Engineer: The target is a YciI family protein from an unclassified Corynebacterium: MTTFAIEYQYNPTSEKILEHRPKHREFLANLLKEGKLLASGPITEPAGSSLIIIRLAEGATIADAEAEMEKDPFHQEGALDARTFQVWDPVLNVFQD

The starting design is an 85-residue minibinder: SQQEQRIRQLYEEYAQRIREFAAQFGGQFDAIEEDVLEPIEREKNAYIRRGALAQEFEEYLQKMFESFQRVLQRLGREAQQAAQQ

A model of the two together, with the target as the first chain:
Amino acid sequence: MTTFAIEYQYNPTSEKILEHRPKHREFLANLLKEGKLLASGPITEPAGSSLIIIRLAEGATIADAEAEMEKDPFHQEGALDARTFQVWDPVLNVFQD
Amino acid sequence: SQQEQRIRQLYEEYAQRIREFAAQFGGQFDAIEEDVLEPIEREKNAYIRRGALAQEFEEYLQKMFESFQRVLQRLGREAQQAAQQ
């Protein structure tokens, strides 16, 4: 399994974020149901970003993670100022068991 | 603290204003507690945690309320137009 750390940047008072949050939540719920979402939530200090941790098949690349997140309504509707994708190795973690 | 107490009061005042405004649009935003108020409450807790001035949180709330009003008014207009189709 290959794990990715994804960071979204946005205006914390954005109308687009408010408008599309319900469908974004549904998108994340589907990833969770598929077993692909490990954790997701806002980074609150500072405000205006969120961290999304996904896990894909062994050998998955950054391009595969980008494809997986392509359908996120926040991305499709232009609600985000930026997205970053990183391969992340959670060598020590307690939240996955 | 005095700032923390003011921040908590501001949250409750704006949460009530948000609920009242949403009520005027008959549920156009179905999950207002989950998708609007819970995120704002997380910000309240973050402002308190970092020792922010209450005025800083109030400025955030003013911007959020304005954004919420515009979004809900737009969604209401779109729903009305779709129903006429």

Where do they meet?

Analyst: Binder helices 2 and 3 cover a helical stretch of the target, from Glu15 to Arg25, and loops carrying Thr13, Thr44 and Glu45. Helix 2 faces the target's Arg21, Pro22, Arg25, Thr44 and Glu45, while helix 3 meets Thr13, Glu15, Leu18 and Glu19. Every structure here is modelled, so every effect on binding is a prediction.

Engineer: What do E43D and R50M do in binder helix 2?

Analyst: The modelled interface is about as good as before. Binder Asp43, like the glutamate it replaces, only grazes the target. Met50 rests against target Glu45 and Pro46, more closely than arginine lay, but binder Phe29 leaves target Leu18. The starting design remains the running best.

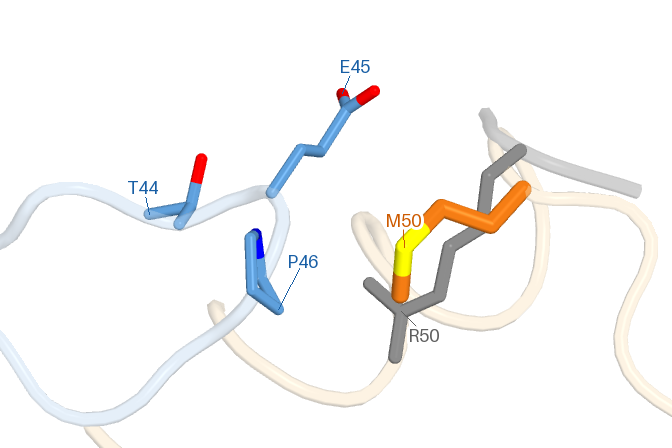
R50M near target Thr44, Glu45 and Pro46, with the old side chain gray, the new one orange and target residues blue. In every panel, a dashed line is a polar contact in that particular model; only those that persist from model to model count as bonds in the text.

Engineer: And E43Q alone?

Analyst: Predicted affinity is higher, making this the running best. Both side chains merely brush target Thr44 and Ala47, so contacts don't explain the gain. Removing a negative charge near target Glu45 may help.

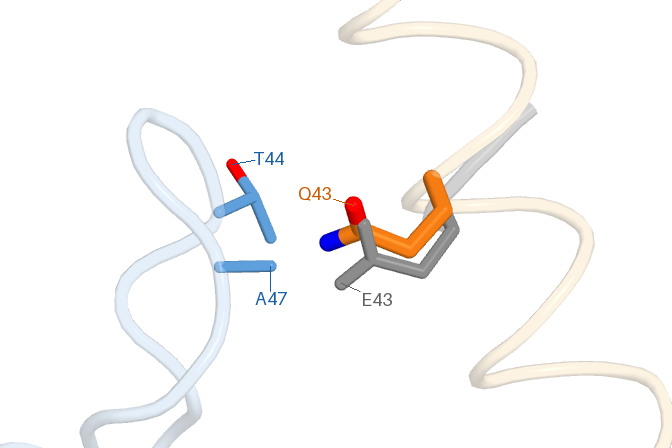
E43Q beside target Thr44 and Ala47.

Engineer: What about adding A46I and R50M?

Analyst: The mutant underperforms badly in silico, with no reliable docking arrangement. Binder Ala46 had nestled against target Thr44 and Glu45, where isoleucine may be too bulky. Met50 was tolerated earlier, which casts suspicion on Ile46 without isolating it.

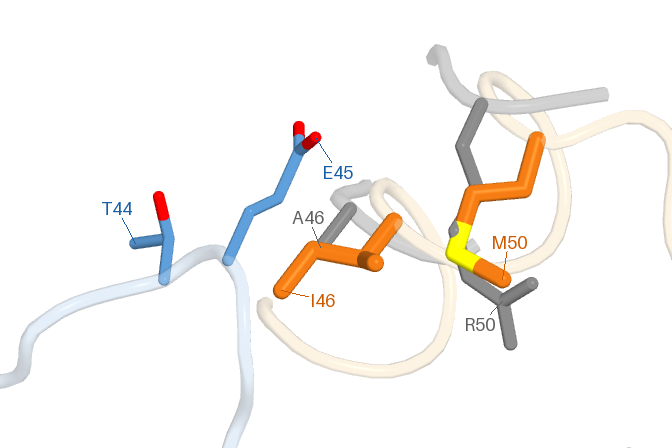
A46I and R50M by target Thr44 and Glu45.

Engineer: Suppose we pair R49Y in helix 2 with V71I in helix 3?

Analyst: The modelled interaction gets weaker. Binder Tyr49 loses arginine's salt bridge to target Glu45 and finds no lasting partner. Ile71 keeps valine's contacts with target Glu15 and Glu19 and adds Leu18, but binder Arg70 stops packing against Glu15. Either substitution could be responsible.

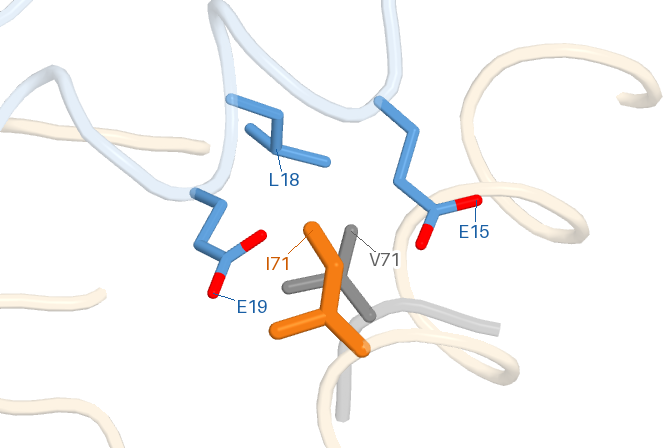
V71I among target Glu15, Leu18 and Glu19.

Engineer: How do V36L and R42Q fare?

Analyst: Predicted affinity is lower. Binder position 36 touches target Leu18 either way. Gln42 removes a positive charge near target Arg25 and leans on Thr44, while Arg25 trades its salt bridge with binder Glu34 for one with Glu38. Relieving that repulsion evidently isn't enough in this pairing.

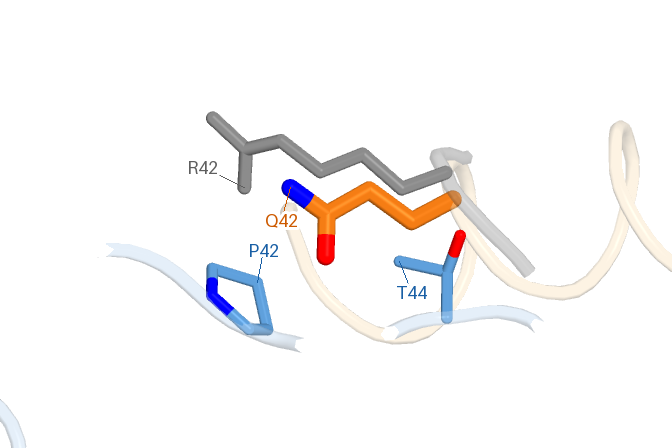
R42Q with target Pro42 and Thr44.

Engineer: What happens with R49E?

Analyst: The modelled interface deteriorates. The binder's salt bridge to target Glu45 disappears, and binder Ala46 loses contact with that residue too. An acid facing another acid is probably repelled.

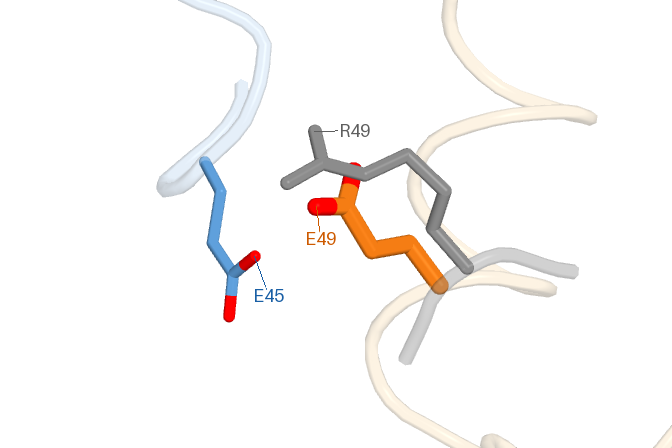
R49E opposite target Glu45.

Engineer: And F29H with A46G, both in helix 2?

Analyst: This mutant underperforms in silico. Binder His29 gives up phenylalanine's contact with target Pro22. Gly46, lacking alanine's methyl group, leaves target Thr44 and hardly reaches Glu45. Lost packing at either position could explain it.

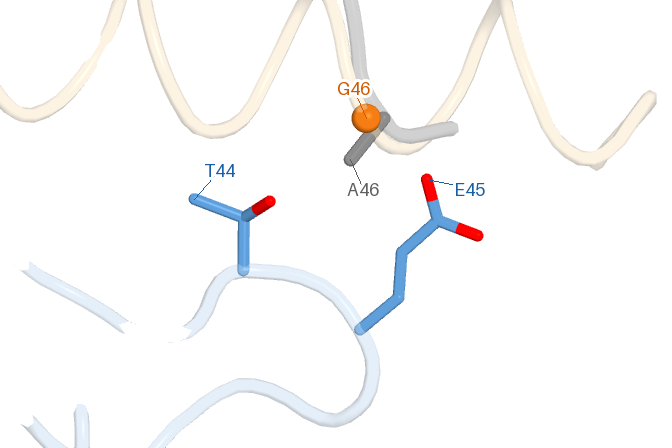
A46G next to target Thr44 and Glu45.

Engineer: What does V71S do?

Analyst: The modelled interaction gets much weaker. Binder Val71 sat against target Glu15 and Glu19, whereas serine only skims them and Leu18. This suggests the spot needs nonpolar bulk, since even glutamates offer carbon stems to pack against.

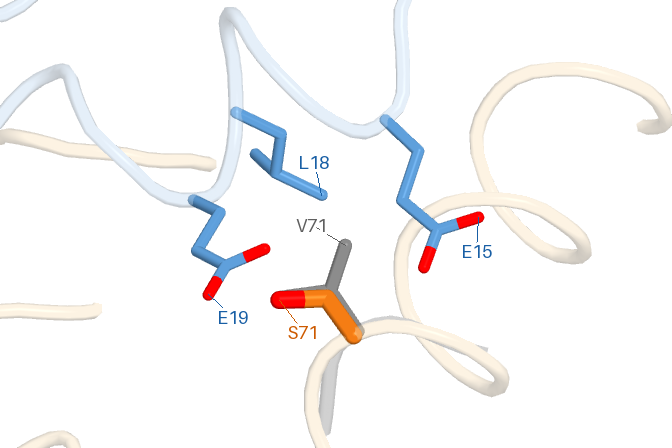
V71S facing target Glu15, Leu18 and Glu19.

Engineer: How about F29L and A46V?

Analyst: Predicted affinity drops. Binder Leu29 fails to keep the contact with target Pro22. Val46 still meets target Thr44 and Glu45, and binder Gln43 gains a hydrogen bond to Thr44's backbone. The lost ring or crowding by valine might outweigh that bond.

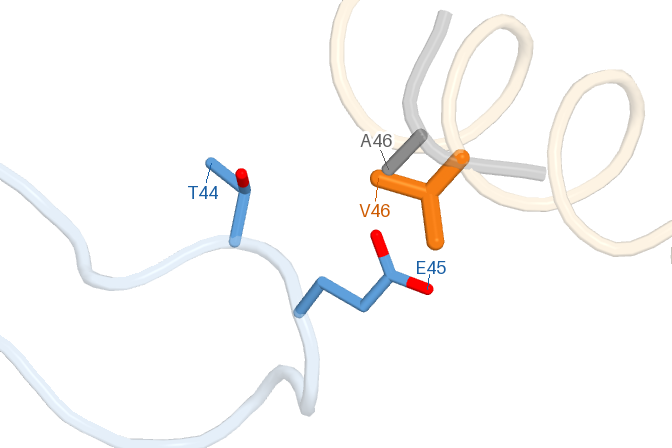
A46V alongside target Thr44 and Glu45.

Engineer: What comes of E33A with R42L?

Analyst: The modelled interface improves greatly, and this becomes the running best. Binder position 33 has no stable target contact before or after. Leu42 replaces the arginine near target Arg25 and settles on target Pro42. Binder Asp35 and Glu38 gain salt bridges to target Arg21, and Glu38 takes over from Glu34 at Arg25. Swapping repulsion for hydrophobic packing is a plausible cause, though Ala33 may contribute.

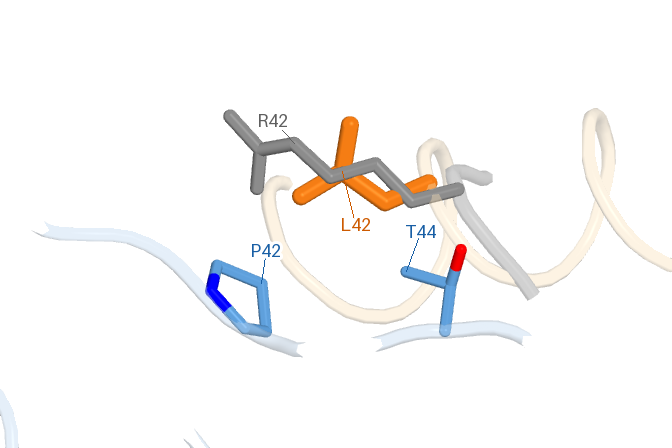
R42L near target Pro42 and Thr44.

Engineer: And I32G on that background?

Analyst: The modelled interaction weakens. Binder Ile32 only lightly touched target Leu18 and Pro22, and glycine loses even that. Glycine's flexibility may also loosen helix 2.

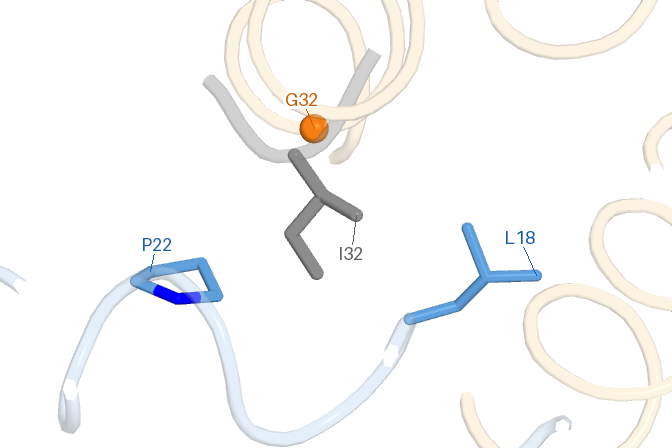
I32G by target Leu18 and Pro22.

Engineer: What about P39R and V71K?

Analyst: Predicted affinity is far lower, and the binder has no dependable placement. Binder Pro39 had rested on target Arg21, which might repel an arginine. Lys71 puts a long, charged side chain where valine fitted against target Glu15, Leu18 and Glu19. Their effects can't be separated.

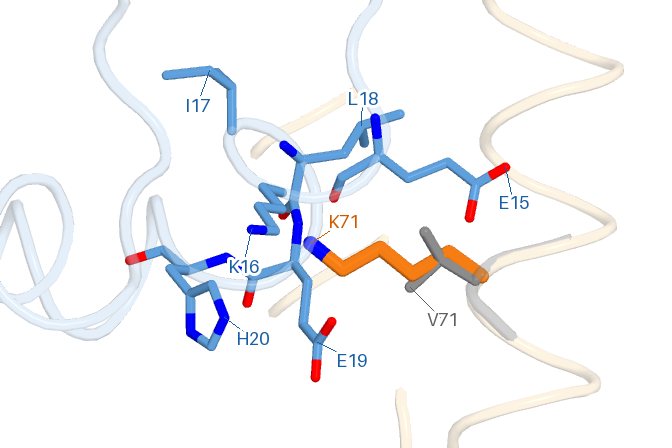
V71K, with the mutant laid onto the earlier design's pose, near target Glu15, Leu18 and Glu19.

Engineer: How does P39Y do with R49H?

Analyst: The mutant outperforms the running best in silico and replaces it. Binder Tyr39 keeps proline's contact with target Arg21 and extends to Pro12 and Pro42. His49 still packs against target Glu45, with a hydrogen bond replacing the salt bridge. Binder Ala31 and Ile32 close onto target Pro22, although Asp35 loses its bonds to Arg21. The broad aromatic contact looks helpful, but neither substitution is tested alone.

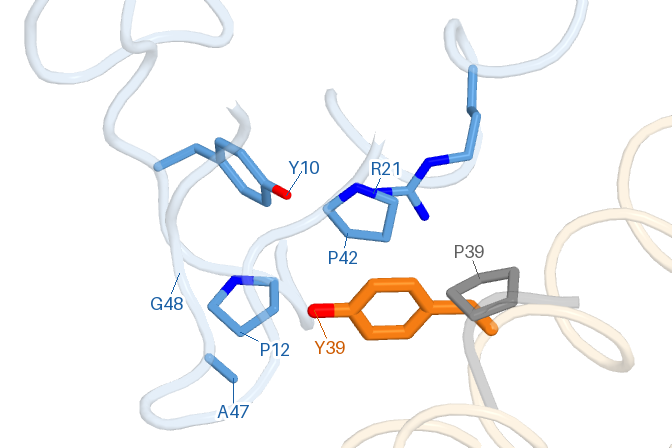
P39Y amid target Pro12, Arg21 and Pro42.

Engineer: What do D35Q and V36N do in helix 2?

Analyst: The modelled interface deteriorates sharply, and the binder docks differently. Binder Asp35 had packed against target Arg21 and Pro22 and paired with Arg25, but Gln35 lies on target Thr13. Asn36 hydrogen-bonds to target Asn11, whereas valine grazed Leu18. Losing the acidic anchor may contribute to the shift.

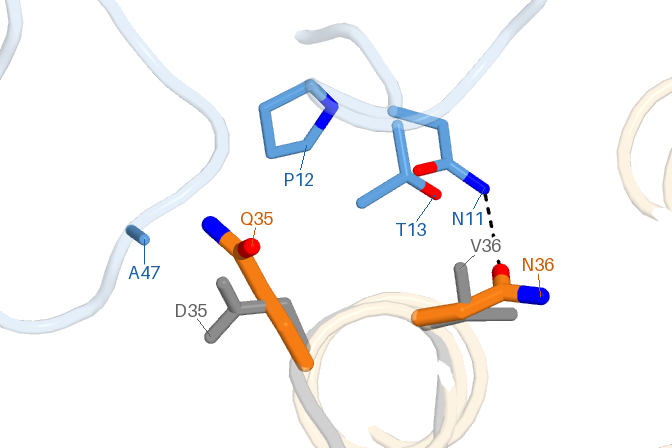
D35Q and V36N, with the old binder laid onto the new pose, near target Asn11, Pro12 and Thr13.

Engineer: And Y39F with L75S?

Analyst: Predicted affinity falls. Binder Phe39 keeps tyrosine's partners, but Ser75 in helix 3 hardly reaches target Glu19, which leucine packed against. Binder Ala31 and Ile32 also leave target Pro22. Lost packing seems the likelier cause, though the missing tyrosine hydroxyl could matter.

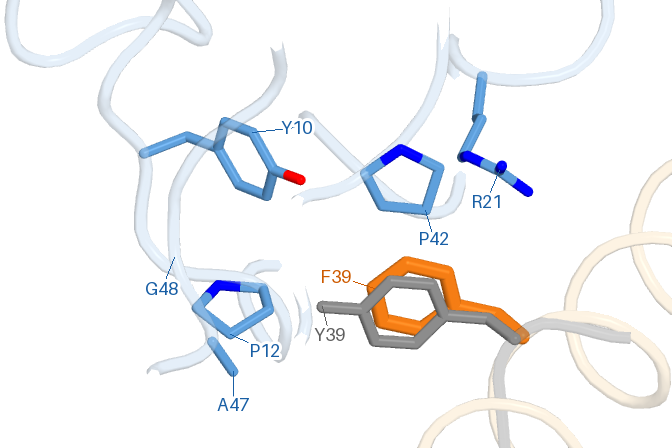
Y39F with target Pro12, Arg21 and Pro42.

Engineer: What about L75F?

Analyst: The modelled interaction becomes far weaker. Binder Phe75 still lies against target Glu19, while Ile32 slips off target Pro22. So small a contact change doesn't explain the drop, though the rigid ring may fit poorly.

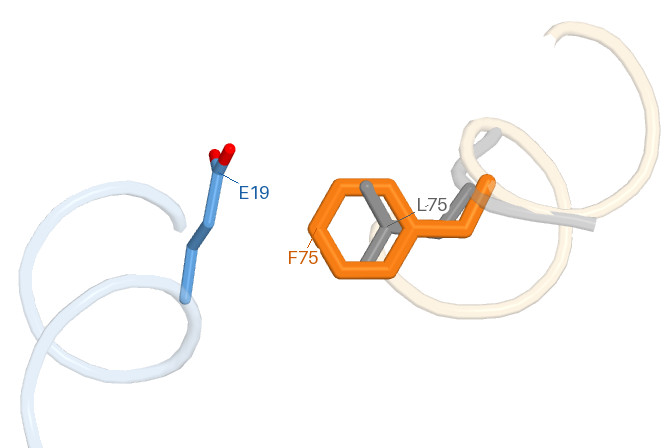
L75F against target Glu19.

Engineer: Which design is best overall?

Analyst: The one carrying E33A, P39Y, R42L, E43Q and R49H. It far outperforms the start in silico, with a confidently predicted interface.

Its sequence is: SQQEQRIRQLYEEYAQRIREFAAQFGGQFDAIAEDVLEYIELQKNAYIHRGALAQEFEEYLQKMFESFQRVLQRLGREAQQAAQQ

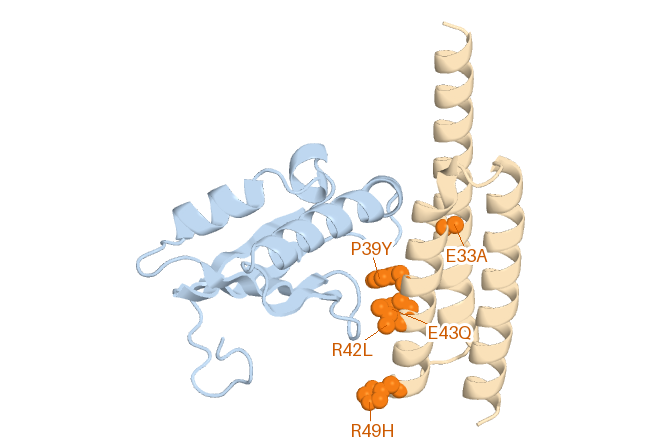
The final complex, with the target pale blue, the binder pale orange and side chains that differ from the start as orange spheres.

Engineer: So what does this target want from a binder?

Analyst: On binder helix 2, the predictions favor acids at 35 and 38 facing target Arg25, an aromatic at 39 spanning target Pro12, Arg21 and Pro42, and leucine at 42 against that same Pro42. They also favor isoleucine at 32, glutamine at 43, alanine at 46, and a hydrogen-bond donor such as histidine or arginine at 49 for target Glu45.

On helix 3, binder Tyr60, Lys63, Met64 and Ser67 hold target Thr13, though none is varied here. Binder Arg70 and Arg74 pair with target Glu15 and Glu19, beside the moderately sized nonpolar Val71 and Leu75.

The clearest things to avoid in the binder are glycine at 32, glutamate at 49, serine at 71 and phenylalanine at 75. Resizing Ala46 or placing positive charge near target Arg21 and Arg25 also looks unfavorable, though that evidence comes only from paired substitutions.